Mutating a helical minibinder against a Bacteroidales acyltransferase

The starting design is a 68-residue minibinder that lays two helices against a largely helical, hydrophobic surface of a Bacteroidales acyltransferase.

Target sequence: MKHRLLLLYSWLIKTMLFFFPDIPLIMRFRGFLYSLGMPSCGSNFQVAHNVTLNSIEGLTVGNNVYLAMGNIIYAHGKAIIGNNVMFGPGCLLTTGNHTFGDGSYRYGVSVEKEVRIKDGCWIAAHCVVLPGAVLPARSILAAGAVLTIHLQELCEDAIYTGIPAKFTKKRI

Starting design: SNFSKEERKELALGLAIFSSFLFAAFASEDSEEAEKAFELLEKAIKAYINGDDSFFEYYEEYLDLVLK

Here is the predicted structure of the unmutated complex.
């Protein structure tokens, strides 16, 4: 019941405030409303009008987190976002996967793996963050990249690019 | 009264939704009064969750502001 209540609550927030502009005051107000259903939320959580937050009981954010237009977060398996993290438009973050069962993935057992975005990161436009992924502190996930659990090098202050995302260089 | 803090948090979700319709209409002007309304509503909801009677003063002031 608590999960279903928060699904309804998240939908009502998005629906109710959808047609109000993405000015800082309104974005902070959306963030405040979402925070009431979250385990932990810092100050100045800014959320654009068309962001979809699913399973906010699994979502933890620090201070000064910014979710741009079109962001989608599925946090059933816990999504932990640090301080001063910025998501560019159109990013997807999900903690869940489907497995094969009875001839399809449609009804296969779901599995969840925690996602962590460390402090000071920028997830650029149209990125995908997959279950179990970790983005090290003060790093950039370049536009269009897909971050997976298989990231071999976890260097802070770095730029990660491509599909799948890989270490490219230290931040300039 | 007889509600636990967790029950008050759940009830606060309903309060937040109802209060938000009034705030959204009021905040379209993006004035200092909109910032004050936001602050009052935050204080009211936090007081409500904590069982703090200051809720009544904050929420009354909030309603006075947004229903002008």
């Amino acid at each position: 019941m608590k999960h279903r209540l928060l699904l309804l609550y998240s939908w009502l927030i998005k629906t109710m405030l959808f047609f109000f502009p993405d000015i800082p005051l309104i974005m902070r107000f959306r963030g405040f409303l979402y925070s009431l259903g979250m385990p932990s939320c810092g100050s100045n959580f800014q959320v654009a009008h068309n962001v979809t937050l699913n399973s906010i009981e699994g979502l933890t954010v620090g201070n000064n987190v910014y979710l741009a237009m079109g962001n989608i977060i599925y946090a059933h398996g816990k999504a932990i976002i640090g301080n001063n993290v910025m998501f560019g438009p159109g990013c997807l973050l999900t903690t869940g996967n489907h497995t094969f069962g009875d001839g399809s993935y449609r009804y296969g057992v779901s599995v969840e793996k925690e996602v962590r975005i460390k402090d000071g990161c920028w997830i650029a436009a149209h990125c995908v963050v997959l279950p179990g992924a970790v983005l090290p502190a003060r790093s950039i996930l370049a536009a269009g990249a897909v971050l997976t659990i298989h990231l071999q090098e976890l260097c802070e202050d770095a730029i990660y690019t491509g599909i799948p995302a890989k270490f490219t260089k230290k931040r300039i | 009264s007889n509600f636990s803090k967790e029950e008050r948090k759940e009830l606060a979700l309903g309060l937040a939704i109802f209060s938000s319709f009034l705030f959204a209409a009021f905040a379209s002007e993006d004035s200092e009064e909109a910032e004050k309304a936001f602050e009052l509503l935050e204080k009211a909801i936090k007081a409500y969750i904590n069982g703090d009677d200051s809720f009544f003063e904050y929420y009354e002031e909030y309603l006075d502001l947004v229903l002008k």

On the binder's first helix, L13 and I17 gather around target Y9, F21 rests on target M16, A24 meets target F20, and S20 and F23 lie against target F29. On its second helix, F38, L41, E42 and I45 cover the stretch around target F29 and F32, while E35 forms a salt bridge with target R28. Every structure and every verdict on binding here is computed, not measured.

The F38L mutant shows much weaker predicted binding than the starting design. In the binder's second helix, F38 lies against target L25, R28, F29 and F32. Leucine is still hydrophobic but lacks the broad, flat ring, and the mutant cannot be placed on the target with confidence. Hydrophobicity alone seems insufficient here.

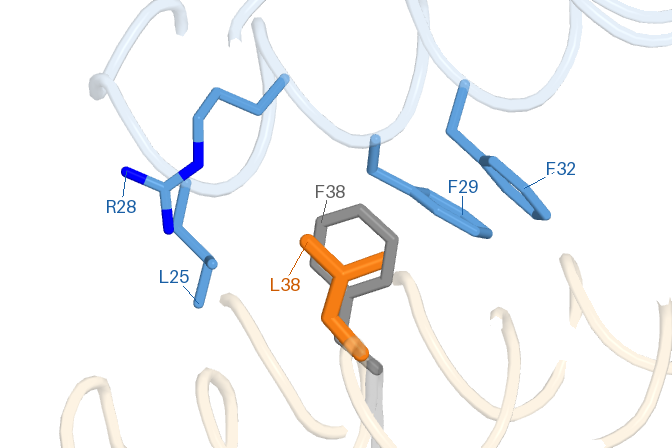
Binder mutation F38L beside target L25, R28, F29 and F32, with the old side chain gray, the new one orange and target residues blue. Dashes in these pictures mark polar contacts in a single prediction; the text goes by what most predictions agree on, which may be fewer bonds.

E35I makes predicted binding much weaker. Binder E35, about a turn before F38, both rests on target L25 and pairs with target R28. Isoleucine could suit the leucine but offers the arginine no charge, and no reliable complex emerges. Losing the salt bridge is a plausible cause.

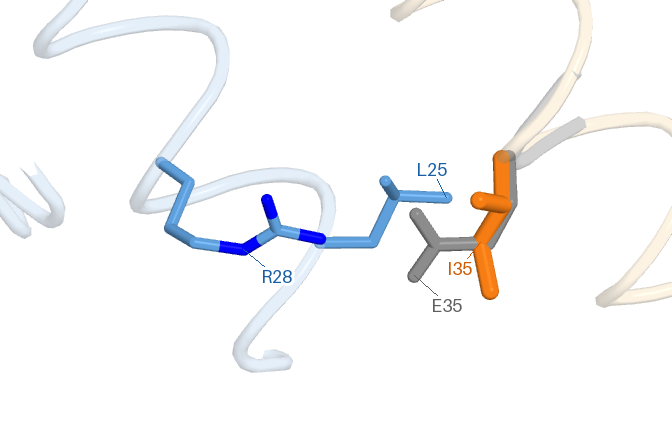
The E35I mutant laid onto the earlier design's pose, with target L25 and R28.

Predicted affinity after E35K is reduced. Lysine keeps a long, flexible chain but brings a positive charge toward target R28, and the binding pose is again uncertain. The penalty is smaller than with isoleucine, so repulsion cannot be the whole story. What both replacements lack is the acidic group.

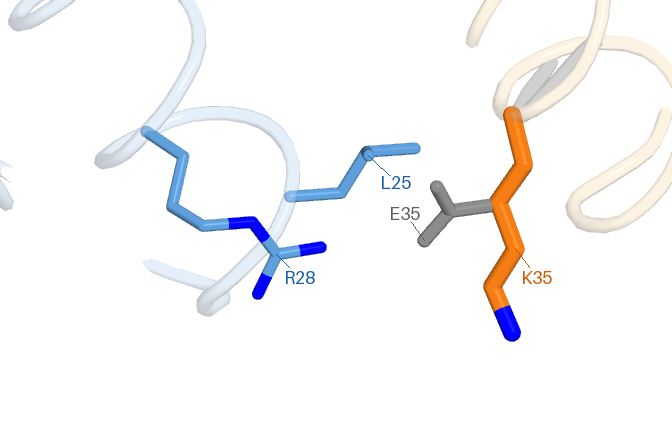
Binder mutation E35K near target L25 and R28.

Introduced into the binder, F38P sharply compromises the computed affinity. The ring that covered target L25, R28, F29 and F32 is gone, and there is no dependable pose to inspect. Proline also lacks the backbone NH that a helix uses for hydrogen bonding, which may compound the loss of packing.

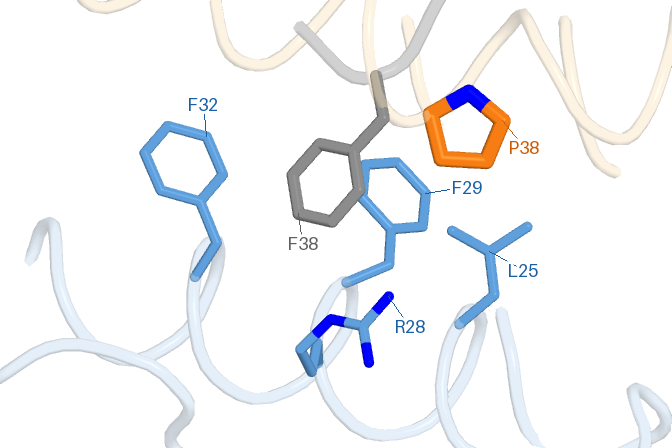
Binder mutation F38P with target L25, R28, F29 and F32.

For the A25K mutant, we'd expect binding to be much stronger than the starting design's. Binder A25, in the first helix, only grazes target F20, and the lysine makes no consistent contact with the target, so the contacts do not explain the gain. A charged, helix-friendly residue might help the binder's own fold, but that is conjecture. A25K becomes the best design so far, and the mutation is carried forward.

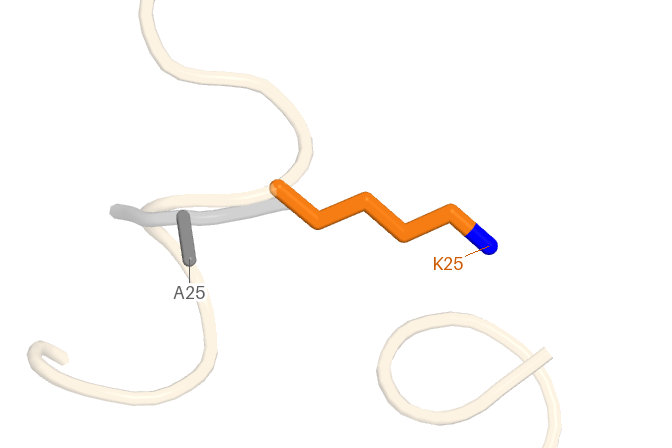
Binder mutation A25K, with no target residue near enough to draw.

The F38Q mutant shows a large drop in predicted binding from the best design so far. Glutamine still reaches target F29 but gives up target L25, R28 and F32. Elsewhere, binder S28 gains a contact with target F20, and binder E10 loses one with target M1. A slim polar side chain appears to be a poor cover for this mostly oily patch.

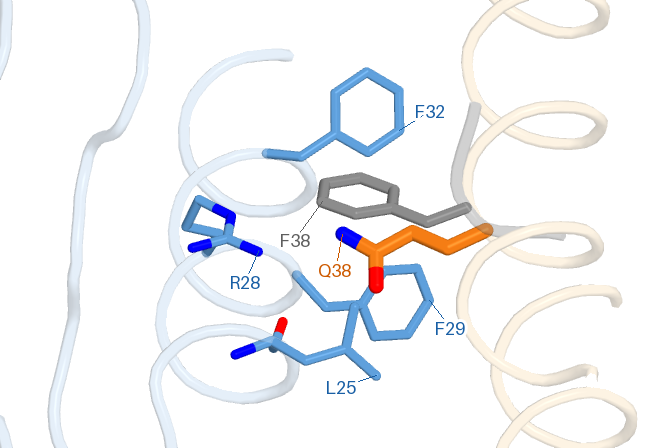
Binder mutation F38Q among target L25, R28, F29 and F32.

S28L makes no real difference to predicted binding. Binder S28 sits in the loop between the helices and just brushes target P21, while leucine finds no lasting partner. A larger hydrophobic group probably gains nothing when it has no surface to bury itself against. Serine stays.

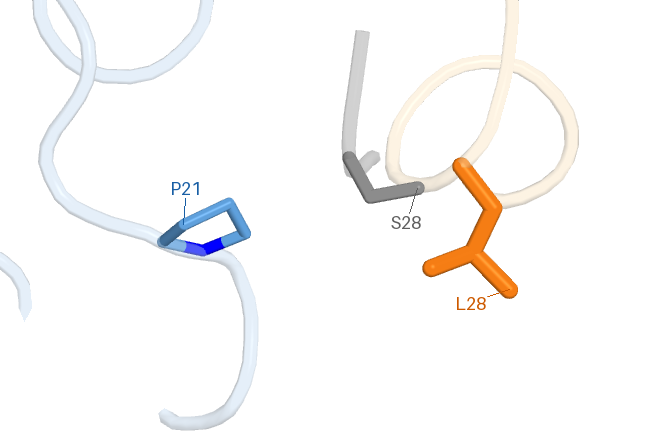
Binder mutation S28L near target P21.

Computed affinity falls steeply after F23M. In the best design so far, F23 of the first helix lies against target F29, whereas methionine only skims target F20 and F29. Binder E10 also loses target L5, and binder A24 loses target F20. These wider losses suggest that the rigid ring helps seat the whole helix.

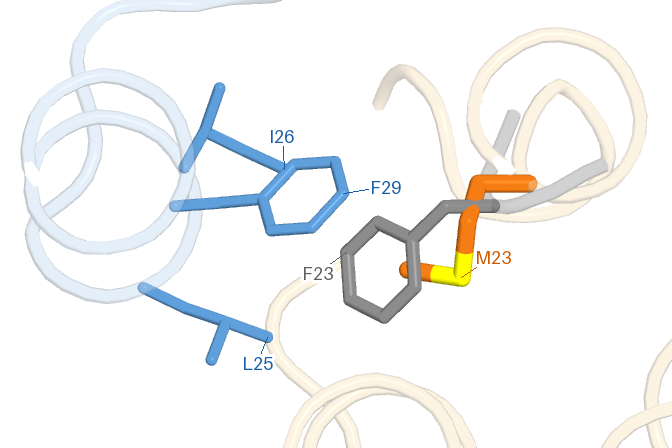
Binder mutation F23M with target L25, I26 and F29.

Placed in the binder, F23Q gives a predicted affinity that is badly compromised. An amide replaces the ring that met target F29, and the mutant has no trustworthy pose. Since neither a flexible hydrophobic chain nor a polar one substitutes, the aromatic shape is probably what matters.

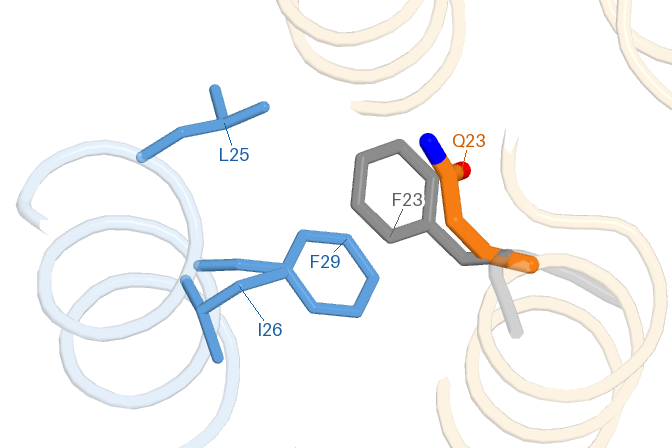
The F23Q mutant superimposed on the earlier design's pose, with target L25, I26 and F29.

With E42K, we'd expect weaker binding than with the best design so far. Binder E42, in the second helix, leans on target F32, and lysine does the same, so the contacts leave the decline unexplained. The target segment carries more basic than acidic residues, which might favor glutamate.

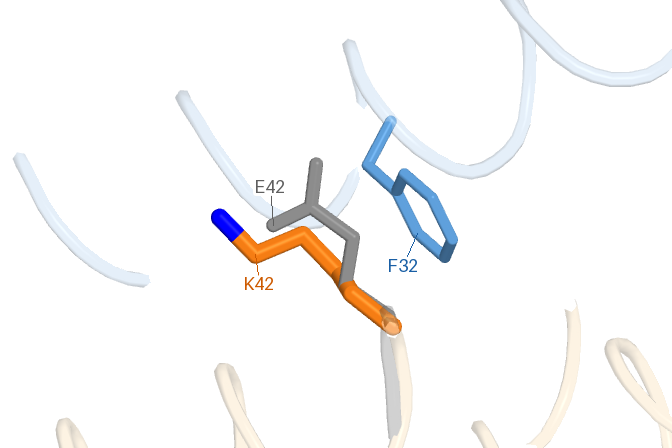
Binder mutation E42K against target F32.

The L41W mutant shows greatly reduced binding in the prediction. Binder L41 sits in the second helix against target F29, which binder S20, F23 and F38 also surround. With tryptophan, the complex is no longer modelled with confidence. The likely trouble is too much bulk in an already occupied space.

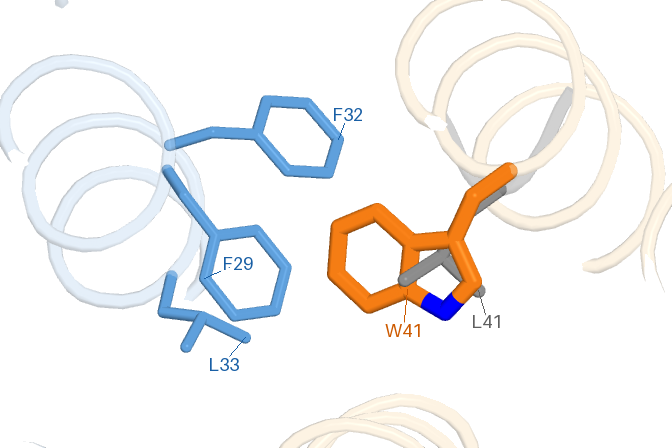
Binder mutation L41W near target F29, F32 and L33.

D30R makes modelled binding weaker. Binder D30, in the loop, lightly touches target I23 and L25, and arginine keeps no stable contact. So little direct contact is lost that the cause is unclear, though a short acidic side chain may suit the loop's shape or the target's positive charge better.

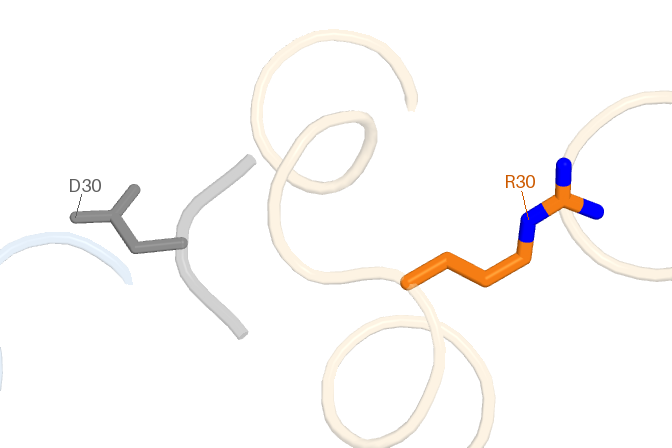
Binder mutation D30R, with the old binder laid onto the new pose and no target residue close enough to draw.

Predicted affinity after F38N is far lower. Asparagine is shorter than glutamine and similarly polar, so it has little prospect of spanning target L25, R28, F29 and F32 as phenylalanine does. The pose is unreliable, leaving lost hydrophobic coverage as a reasonable inference.

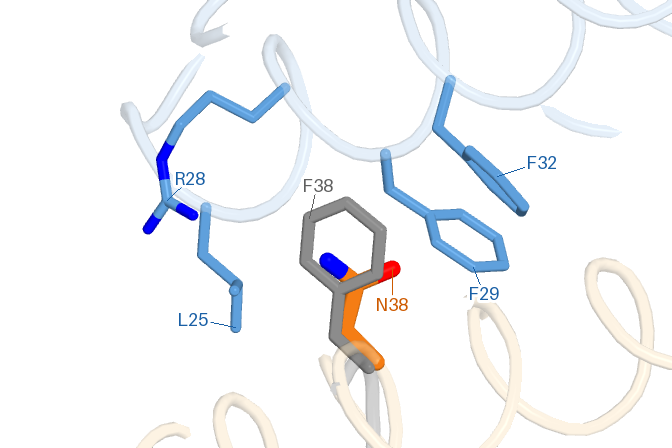
The F38N mutant laid onto the earlier design's pose, with target L25, R28, F29 and F32.

Introducing F38Y severely compromises the computed affinity. Tyrosine keeps the contacts with target L25, R28, F29 and F32, while binder F21 shifts from target M16 to target F20. The contacts at position 38 do not account for the loss. The added hydroxyl may be hard to accommodate, nudging the binder out of position. Together with the other replacements, this suggests a site that needs phenylalanine's particular size and nonpolar character.

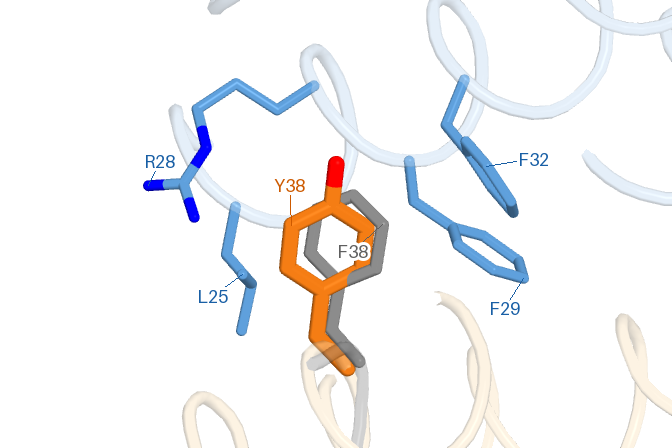
Binder mutation F38Y against target L25, R28, F29 and F32.

For I17M, we'd expect binding on par with the best design so far. Binder I17, in the first helix, nestles against target Y9, L12 and M16. Methionine keeps these and also reaches target I13, yet the extra contact brings no evident benefit. This patch seems to accept either hydrophobic shape, and isoleucine is retained.

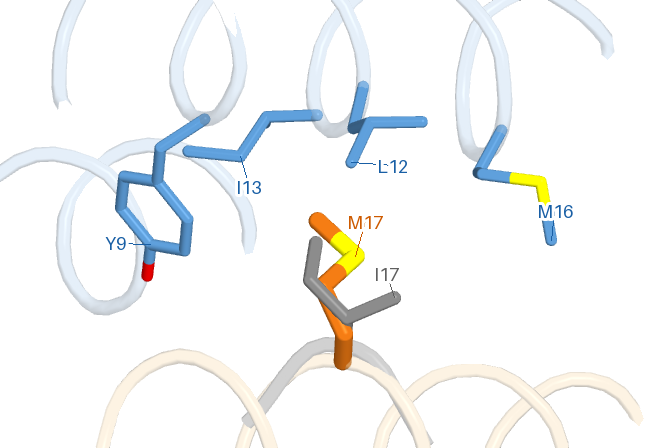
Binder mutation I17M with target Y9, L12, I13 and M16.

The E42I mutant shows much poorer predicted binding. Glutamate lies against target F32, so a hydrophobic replacement might look attractive, but the model cannot settle on a convincing pose. Both isoleucine and lysine remove the negative charge, which may be their shared problem. Isoleucine's branching close to the backbone could add a further cost in this helix.

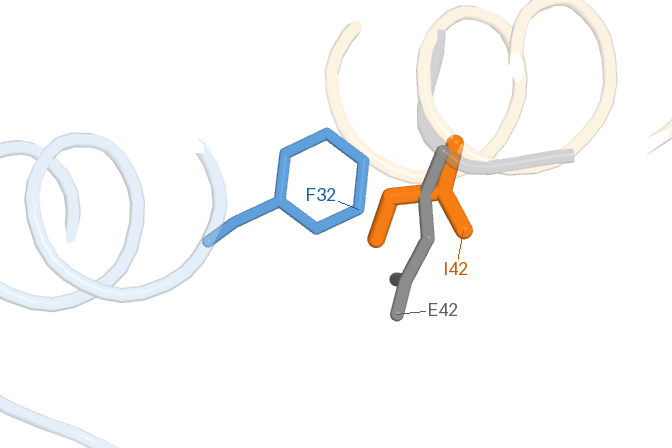
Binder mutation E42I beside target F32.

F21Q makes predicted binding stronger. Binder F21, in the first helix, rests on target M16. Glutamine preserves that contact and adds a hydrogen bond to the backbone of M16, which probably explains the gain. Even a hydrophobic surface offers polar backbone atoms that an amide can use and a phenyl ring cannot. The best design so far is now A25K/F21Q.

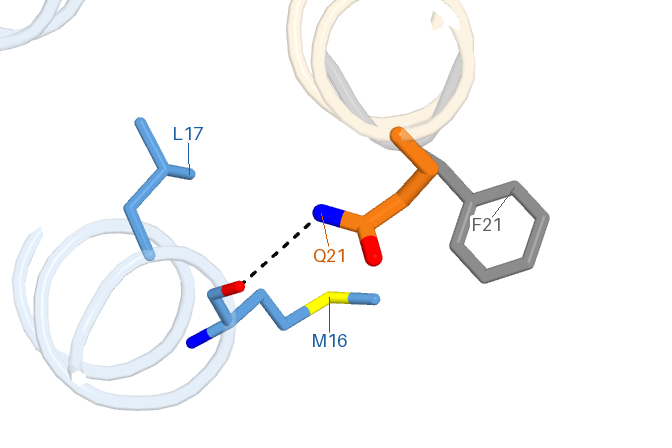
Binder mutation F21Q near target M16 and L17.

Computed affinity improves after A34G. Binder position 34, early in the second helix, has only a glancing contact with target L25 as either alanine or glycine. The difference appears nearby, where binder D30 gains a hydrogen bond to the backbone of target L25. Glycine usually destabilizes a helix, but here the extra room or flexibility may let the loop settle closer. The mutation is kept, giving A25K/F21Q/A34G.

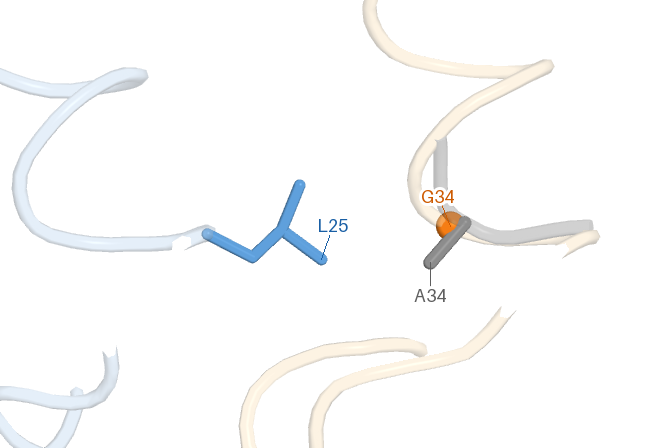
Binder mutation A34G next to target L25.

Introduced into this design, I17L leaves the predicted affinity about the same. Binder I17 now touches target Y9, L12 and I13, and leucine keeps these while adding target M16. As with methionine, a wider set of contacts brings no clear advantage, so isoleucine stays.

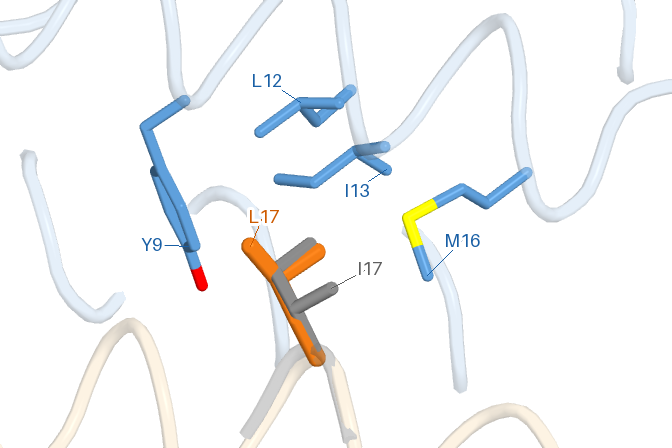
Binder mutation I17L with target Y9, L12, I13 and M16.

The best design overall is A25K/F21Q/A34G. It is predicted to bind much more strongly than the starting design, and its interface is modelled with confidence.

Final design: SNFSKEERKELALGLAIFSSQLFAKFASEDSEEGEKAFELLEKAIKAYINGDDSFFEYYEEYLDLVLK

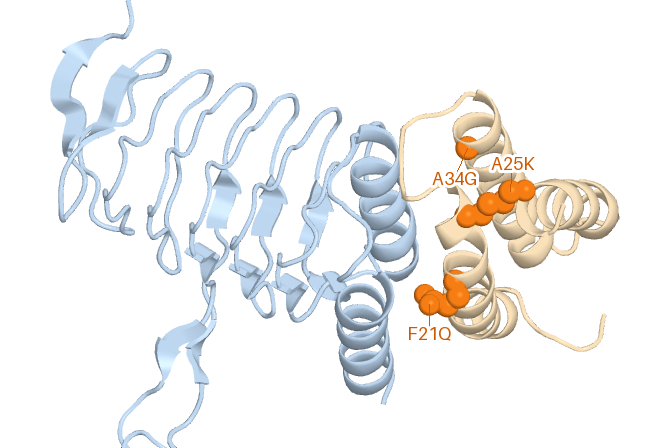
The whole final complex, with the target pale blue, the binder pale orange and the side chains that differ from the start shown as orange spheres.

For this target, the predictions favor a closely fitted hydrophobic center around target L25, F29 and F32. The binder supplies it with phenylalanine at 23 and 38 and leucine at 41. Smaller or polar replacements for either ring are disfavored, as are tyrosine at 38 and tryptophan at 41. Binder position 17 is more forgiving, with isoleucine, leucine and methionine faring alike near target Y9 and L12. Binder L13, S20, A24 and I45 also line the interface, but their preferences are untested.

Around that center, the predictions favor acidic binder residues: E35 paired with target R28, E42 against target F32, and D30 by the backbone of target L25. Avoid reversing these charges or trading either glutamate for isoleucine. They also favor glutamine at binder position 21 to hydrogen bond with the backbone of target M16, glycine at 34 near the loop, and lysine at 25, whose large predicted benefit comes without any consistent target contact.